Designing a minibinder for ribosomal protein S3AE

The target is ribosomal protein S3AE from Pseudomonadota, or possibly one domain of it: MLLLTREEEKRLIQRLECLASLADLRHMQALIHKQLGVVVDITAGPNEVRTVMGLQIEVHDKPGLCRKVRASIPAAIRRGLAANVSIVFELLDEDGLFS

The starting design is an 85-residue minibinder: QKSPEELLEELLKQLEEFFKNNPKAFEASKEILKKAQPSAKMLEKILKRVQEEKNEGDKKNSRILKIFQAILGLHGGAYAQAFNQ

The predicted pose of the binder on its target:
Amino acid sequence: MLLLTREEEKRLIQRLECLASLADLRHMQALIHKQLGVVVDITAGPNEVRTVMGLQIEVHDKPGLCRKVRASIPAAIRRGLAANVSIVFELLDEDGLFS
Amino acid sequence: QKSPEELLEELLKQLEEFFKNNPKAFEASKEILKKAQPSAKMLEKILKRVQEEKNEGDKKNSRILKIFQAILGLHGGAYAQAFNQ
């Protein structure tokens, strides 16, 4: 469980870069949790006038997860969300930012 | 009742006023909305939120700003600089 093969890592990253919907994002979060024991949380950043932080994508994991994979999962998700921004509007709606 | 195109036009008009003192933030937000092409339902929610924050006075741009900052942060520094002024 501690490490992905290089091929498995490549496949995971490519999959996260091609998100089709919010449901697809939630599916991938669940898959990552089930298969790697890793929790991925996606939240809006602080509500401050001059902040540029944007979405915070946090990886909560067991010891032993490769540092490279820990960094590459958030990066891949950011690329997938940037490619399909409508997912972000719906994600923020679930988080209550339009209420 | 209104089409997504009509709602986007109305939203852009209100966002221009909302960001009147930060034209770069308005232009970045406009580009995001044109690219994302949100549904009419989502546009109605965004528009409602803008109207509510307008009525709450000039010290809140908090939720609308947070929403667009979250999206802008995904696209890197060029868009994010619109909110550093």
């Amino acid at each position: 469980m501690l490490l992905l093969t290089r091929e498995e890592e490549k496949r995971l990253i490519q999959r996260l870069e091609c998100l089709a919907s919010l449901a697809d994002l939630r599916h991938m979060q669940a898959l990552i949790h089930k298969q790697l024991g890793v929790v991925v949380d996606i939240t809006a950043g602080p509500n401050e006038v001059r902040t540029v932080m944007g979405l915070q994508i946090e990886v909560h994991d067991k010891p032993g997860l490769c540092r490279k994979v820990r960094a590459s999962i958030p990066a891949a998700i950011r690329r997938g969300l940037a490619a399909n921004v409508s997912i972000v509007f719906e994600l923020l709606d679930e988080d209550g930012l339009f209420s | 009742q209104k089409s997504p195109e009509e709602l986007l036009e109305e939203l852009l008009k209100q966002l221009e006023e909302f960001f009147k003192n930060n034209p770069k933030a308005f232009e970045a937000s406009k580009e995001i909305l044109k690219k994302a092409q949100p549904s009419a339902k989502m546009l109605e929610k965004i528009l409602k939120r803008v109207q509510e924050e307008k009525n709450e006075g000039d010290k809140k741009n908090s939720r609308i700003l947070k929403i667009f900052q979250a999206i802008l942060g995904l696209h890197g520094g060029a868009y994010a600089q619109a909110f550093n002024q």

The site combines a target helix, carrying hydrophobic Leu81, Val85, Val88, Phe89 and Leu92, with two target loop regions, Ala44 to Leu55 and Gly96 to Ser99. Binder helix 4 touches all three, while helices 2 and 3 gather around target Phe89. All structures here are computed, so every effect on binding is a prediction and not a measurement.

Edits always refer to binder residues. Each design is made from, and compared with, the working design, meaning the best so far.

What do Met42→Asn + Ala70→Lys do to the starting design?

Result: The pair is predicted to diminish binding greatly. Binder Met42 lay against target Phe89, Glu90, Asp93 and Phe98, and binder Ala70 against target Gly54 and Leu55. The variant has no reliable placement, so its contacts are unknown. Either a polar amide beside aromatic rings or a buried charge could be responsible.

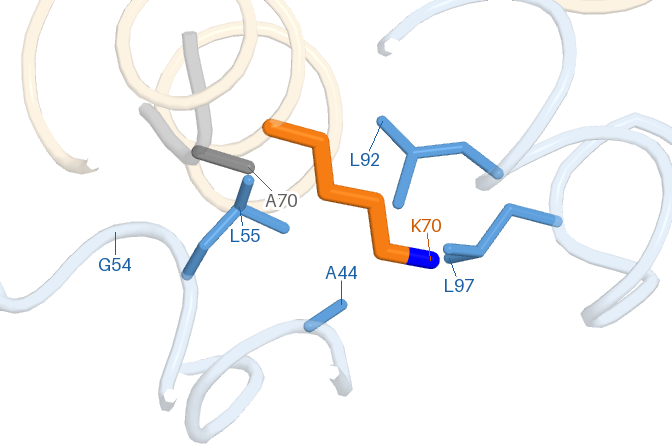
Ala70→Lys, laid onto the earlier pose, with the old side chain gray, the new one orange, and target Ala44, Gly54, Leu55 and Leu92 blue. Each close-up shows one of several predicted models, with close polar atoms joined by dashes; only those that persist from model to model count as bonds in the text.

How do Arg49→Trp + Ser62→Thr fare?

Result: This design ranks far worse. Binder Arg49, in helix 3, only grazed target Leu97, Phe98 and Ser99, and the binder's loop residue Ser62 hardly reached target Asn47. Such faint contacts do not explain why the model now finds no convincing complex.

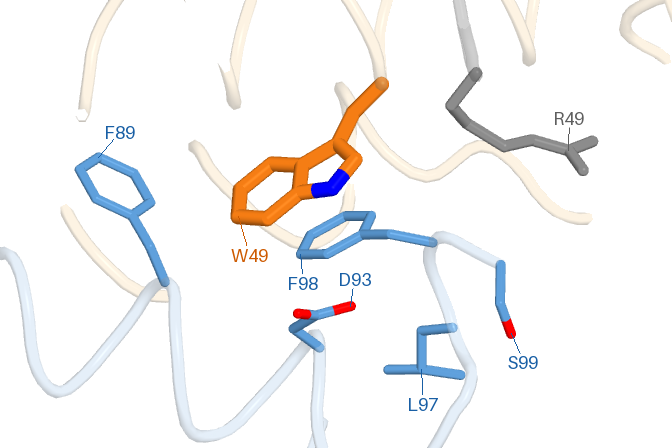
Arg49→Trp near target Leu97, Phe98 and Ser99.

What follows from Met42→Trp + Arg63→Trp?

Result: By the model, binding is much less likely. Binder Arg63, in helix 4, hydrogen-bonded to the backbone of target Gly96 and Ser99. No dependable pose remains, but tryptophan probably cannot reproduce those bonds, and at position 42 it may crowd target Phe89 and Phe98.

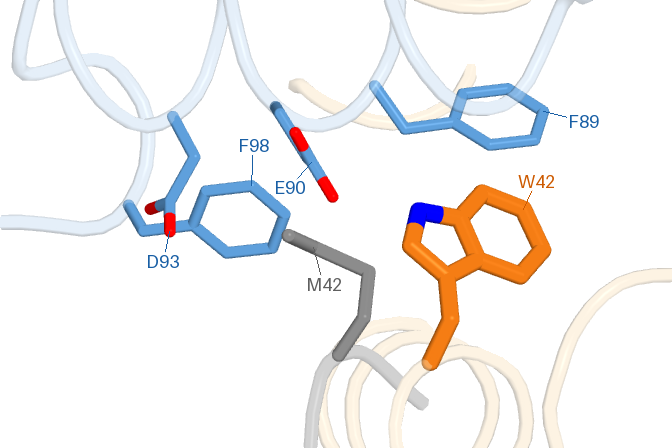
Met42→Trp among target Phe89, Glu90, Asp93 and Phe98.

Where does a design with Ile71→Met + Gly73→Gln rank?

Result: It ranks worse. In helix 4, methionine meets the same target Val85, Val88 and Phe89 as isoleucine, and glutamine rests on target Gly54, which glycine scarcely touched. However, binder Lys66 loses target Ala44 and binder His75 loses target Ala82, suggesting that the helix sits less snugly.

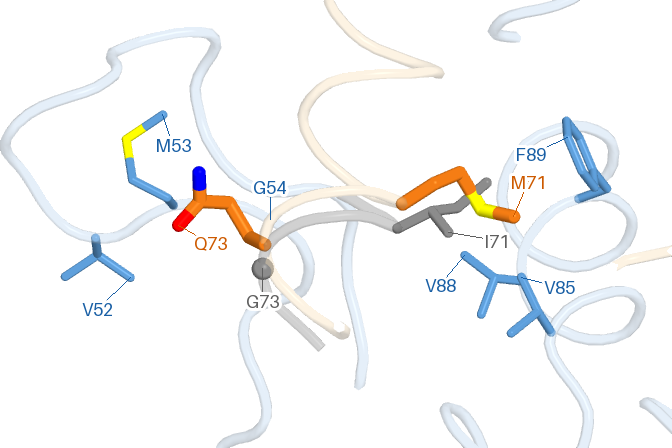
Ile71→Met + Gly73→Gln with target Gly54, Val85, Val88 and Phe89.

What is the effect of Arg49→Tyr + Asn84→Ile?

Result: These edits are predicted to diminish binding sharply. Binder Arg49 brushed the target's tail, and binder Asn84, in helix 5, brushed target Arg50 and Val52. The variant cannot be placed with confidence, and those light contacts leave the cause unclear.

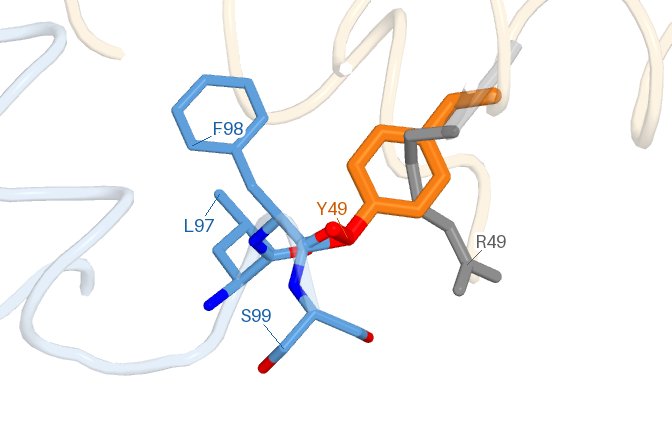
Arg49→Tyr beside target Leu97, Phe98 and Ser99.

How does the binder respond to Lys66→Asp + Phe68→Leu?

Result: It becomes far less likely to bind, by the model. Binder Lys66 lay along target Ala44, Asn47 and Leu97 and hydrogen-bonded to the backbone of target Gly45, while binder Phe68 only skimmed target Phe89. The new arrangement is uncertain, but aspartate lacks lysine's reach and side-chain hydrogen-bond donor, a plausible handicap.

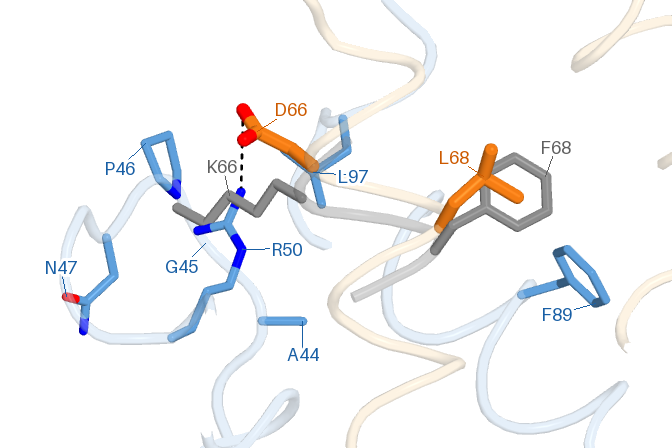
Lys66→Asp + Phe68→Leu with target Ala44, Gly45, Asn47 and Phe89.

What happens with Leu65→Phe + Ala70→Ser?

Result: The ranking is about the same, and the working design stays. Binder position 65 lets go of target Val49, which binder Lys60 picks up. Serine keeps target Leu55 and trades target Gly54 for Leu92, while binder Leu33 loses target Phe89. The gains and losses may cancel.

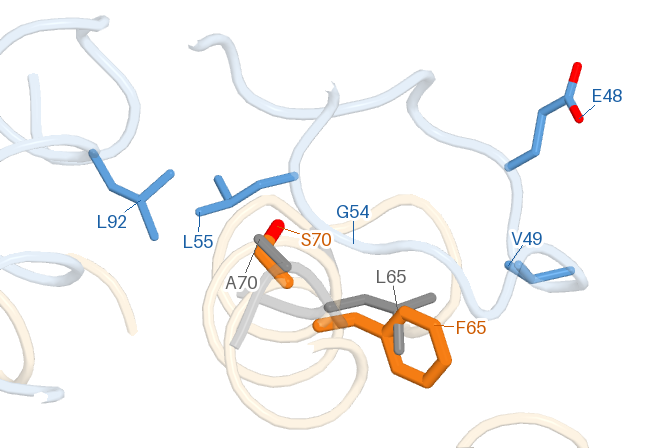
Leu65→Phe + Ala70→Ser with target Val49, Gly54, Leu55 and Leu92.

How do Pro38→Arg + Lys45→Ser compare with the working design?

Result: They rank far worse. Binder Lys45, in helix 3, formed a salt bridge with target Asp93 and leaned on target Phe98, whereas binder Pro38 hardly met target Phe89. No trustworthy pose emerges. Serine cannot make the salt bridge, which may account for the drop, though the arginine could contribute.

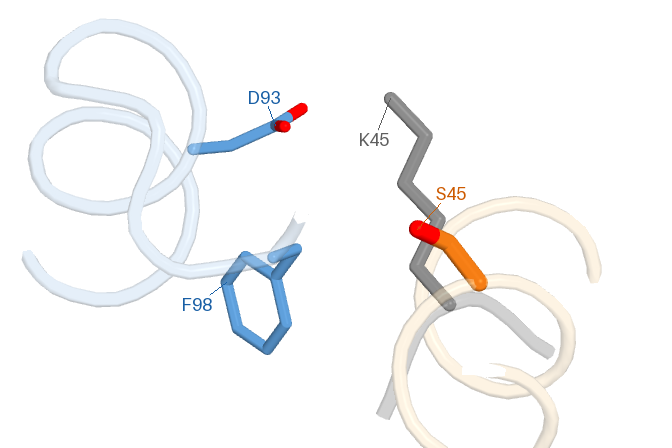
Lys45→Ser, laid onto the earlier pose, with target Asp93 and Phe98.

What comes of Pro38→Leu + Asn84→Phe?

Result: The pair is predicted to boost binding, and both edits enter the working design. In a binder loop, Leu38 settles against target Ser86 and Phe89, where proline made only glancing contact. In helix 5, Phe84 rests on target Arg50 and Val52, which asparagine merely brushed. Added nonpolar contact at the edges of the site probably helps, but neither edit can be credited alone.

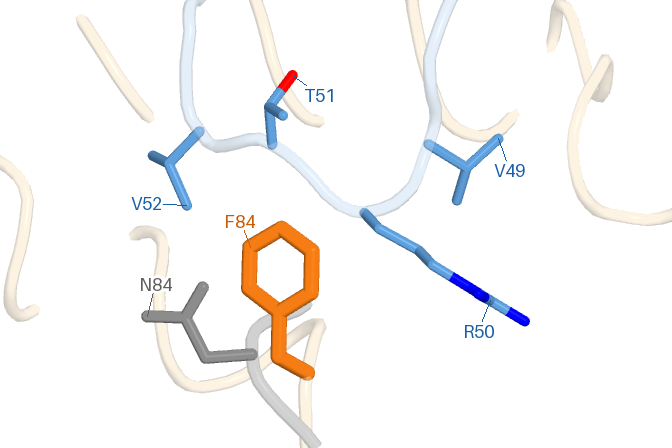
Asn84→Phe beside target Val49, Arg50, Thr51 and Val52.

What do Ala36→Phe + Lys60→Phe do to this working design?

Result: They make it much less likely to bind, by the model. Binder Ala36, in helix 2, sat against target Phe89, and binder Lys60 lightly touched target Asn47 and Val49 from a loop. A ring may not fit in alanine's space, though without a reliable complex this remains a guess.

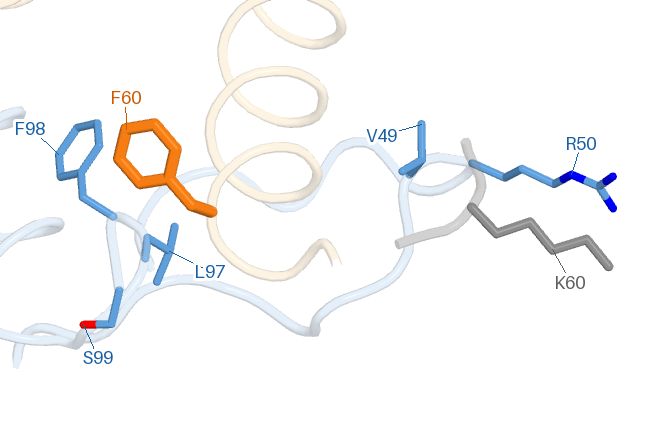
Lys60→Phe, laid onto the earlier pose, with target Val49, Arg50 and Leu97.

How do Met42→Phe + Asn61→Tyr turn out?

Result: The design ranks worse. Phenylalanine keeps methionine's partners, target Phe89, Glu90, Asp93 and Phe98, but binder Ile67 loses target Phe89. Binder position 61 stays peripheral, grazing target Val49 instead of Asn47. Flexible methionine may share this space more easily than a rigid ring.

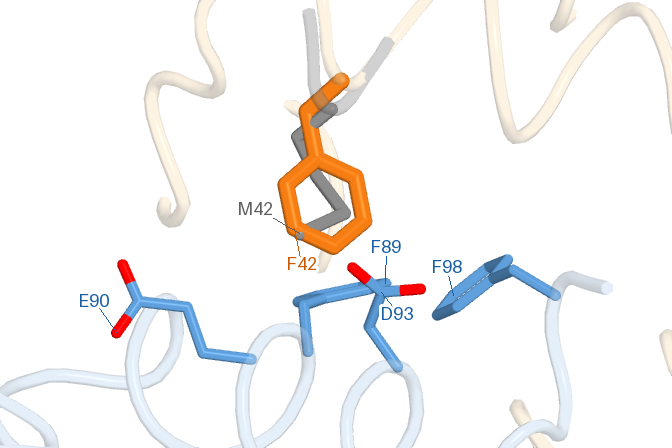
Met42→Phe among target Phe89, Glu90, Asp93 and Phe98.

What should be expected of Ala36→Lys + Lys66→Glu?

Result: Predicted binding diminishes steeply. The model cannot settle on a pose. Lysine puts a long, charged chain where alanine met target Phe89, and glutamate's side chain cannot donate the hydrogen bond that binder Lys66 gave to target Gly45. Either could be costly.

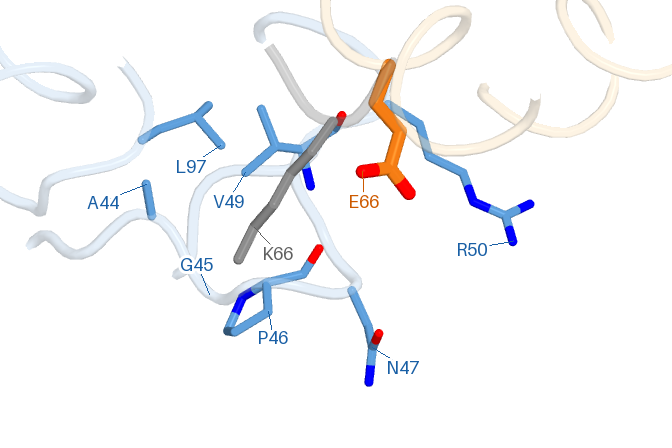
Lys66→Glu near target Ala44, Gly45, Asn47 and Leu97.

Where do Ala36→Tyr + Ile67→Trp leave the design?

Result: It ranks far worse. Binder Ile67, in helix 4, nestled among target Phe89, Leu92, Leu97 and Phe98, and tryptophan retains only Phe89 and Leu92. Tyrosine meets target Val85 instead of Phe89, and binder Leu33, Leu38 and Met42 also lose contacts. The added bulk may wedge the surfaces apart.

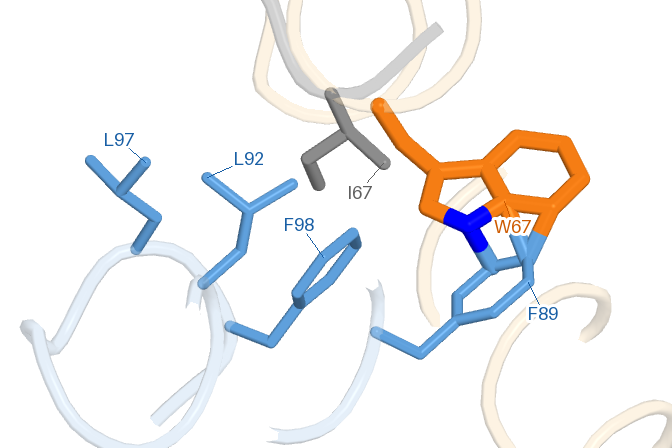
Ile67→Trp with target Phe89, Leu92, Leu97 and Phe98.

What about Ala36→Val + Lys45→His?

Result: Binding is far less likely, by the model. Valine contacts target Val85 in place of Phe89. Histidine keeps target Phe98 and hydrogen-bonds to the backbone of target Leu97, but gives up the salt bridge to target Asp93. Binder Arg63 gains bridges to target Asp93 and Asp95, apparently too little compensation as binder Leu33 and Met42 shed contacts.

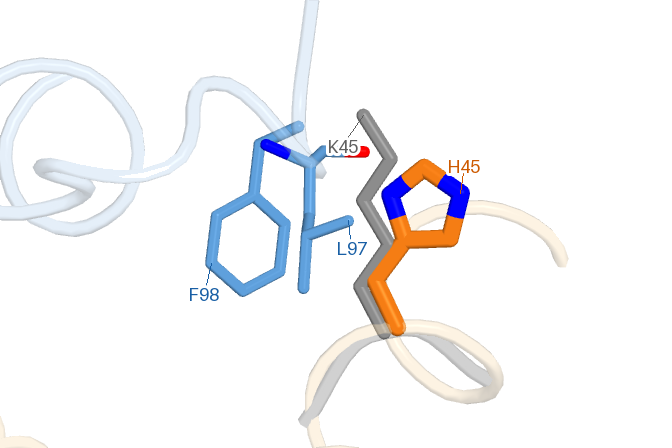
Lys45→His, with the old binder laid onto the new pose, beside target Leu97 and Phe98.

How do Ser62→Gln + Leu74→Lys affect the design?

Result: They are predicted to diminish binding. Binder Leu74, in helix 4, fitted against target Arg78, Leu81 and Ala82, whereas lysine just reaches target Val49 in a shifted pose. Binder Arg63 also loses its bonds to the target backbone. Position 62 has no stable contact either way, so charge on a largely nonpolar patch is the likelier cause.

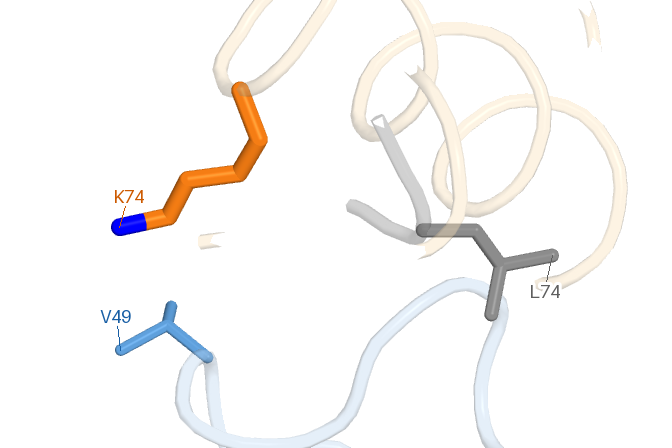
Leu74→Lys, with the old binder laid onto the new pose, near target Val49.

What is the outcome of Leu65→Val + Phe84→Tyr?

Result: Predicted binding is essentially unchanged, and neither edit is kept. Tyrosine leaves target Arg50, lies along target Val49, Thr51 and Val52, and hydrogen-bonds to that threonine's backbone. Perhaps offsetting this, valine loses target Val49, and binder Lys66 loses target Ala44, Gly45 and Leu97.

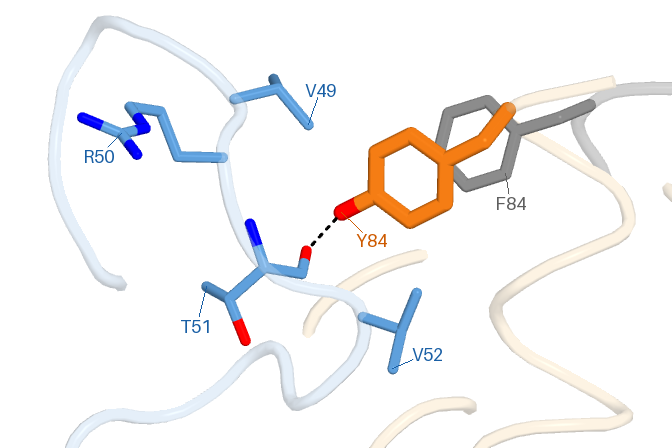
Phe84→Tyr beside target Val49, Arg50, Thr51 and Val52.

How does a design with Phe68→Ala + Leu74→Phe rank?

Result: It ranks worse. Alanine gives up a faint contact with target Phe89. The new ring keeps target Ala82 but exchanges target Arg78 and Leu81 for Met53 and Val85, while binder Lys45, Arg63 and Lys66 lose contacts. Shape may matter at position 74, or removing binder Phe68 may loosen the binder's own packing.

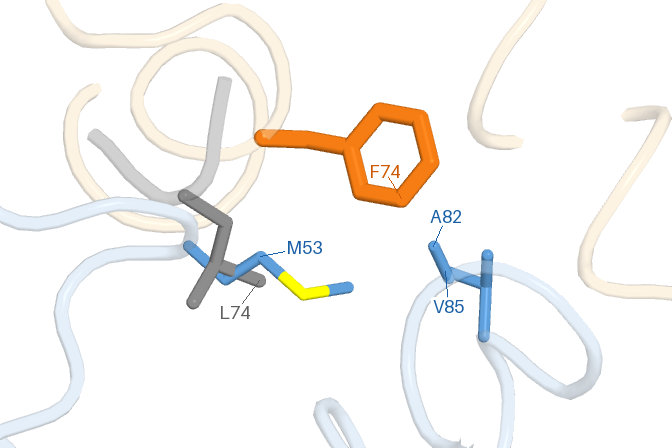
Leu74→Phe, with the old binder laid onto the new pose, among target Met53, Ala82 and Val85.

What do Lys66→Arg + Ala70→Ile do?

Result: This design ranks better and becomes the working design. Arginine hydrogen-bonds to the backbone of target Ala44 and Gly54, replacing lysine's bond to target Gly45. Isoleucine keeps target Gly54 and Leu55 and adds target Ala44 and Leu92, plausibly filling a hollow that alanine left open. Binder His75 gains a bond to the backbone of target Ala82, while binder Met42 loses target Asp93. The edits' contributions cannot be separated.

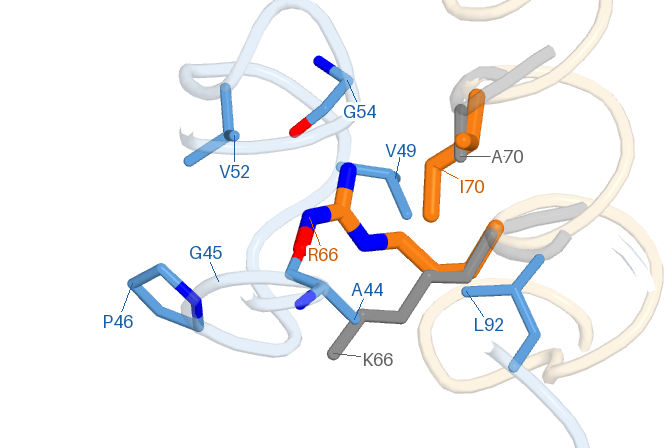
Lys66→Arg + Ala70→Ile with target Ala44, Gly45, Gly54 and Leu92.

The best design overall carries Pro38→Leu + Lys66→Arg + Ala70→Ile + Asn84→Phe, ranks far better than the start and has a confidently predicted interface: QKSPEELLEELLKQLEEFFKNNPKAFEASKEILKKAQLSAKMLEKILKRVQEEKNEGDKKNSRILRIFQIILGLHGGAYAQAFFQ

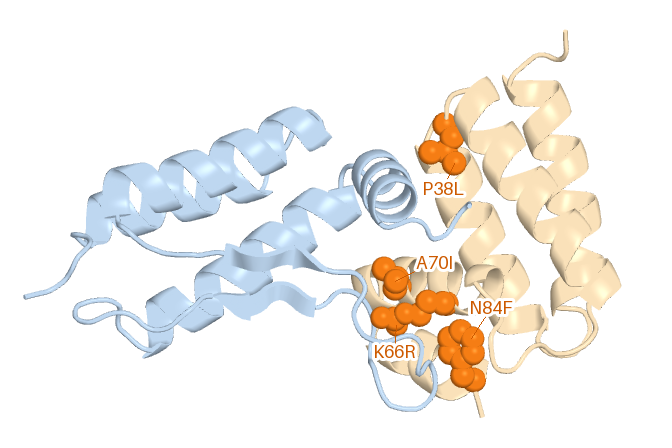
The final complex, with the target pale blue, the binder pale orange and side chains that differ from the start as orange spheres.

The predictions favor a hydrophobic center of moderately sized side chains. Binder Ile67, Ile70, Ile71 and Leu74 cover the target helix and adjoining loops, while binder Leu33, Leu38, Met42 and Ile46 surround target Phe89. At the edge, either phenylalanine or tyrosine at binder position 84 appears to suit the loop around target Val52.

Around that center, they favor long polar side chains: binder Lys45 to pair with target Asp93, and binder Arg49, Arg63, Arg66 and Gln69 to hydrogen-bond to the backbone of the target's loops.

Because the edits came in pairs, what to avoid is inferred. Designs ranked worse with aromatic rings at binder positions 42, 49, 63, 67 or 74, lysine at 70 or 74, an acidic residue at 66, or any tested replacement of binder Ala36 or Lys45.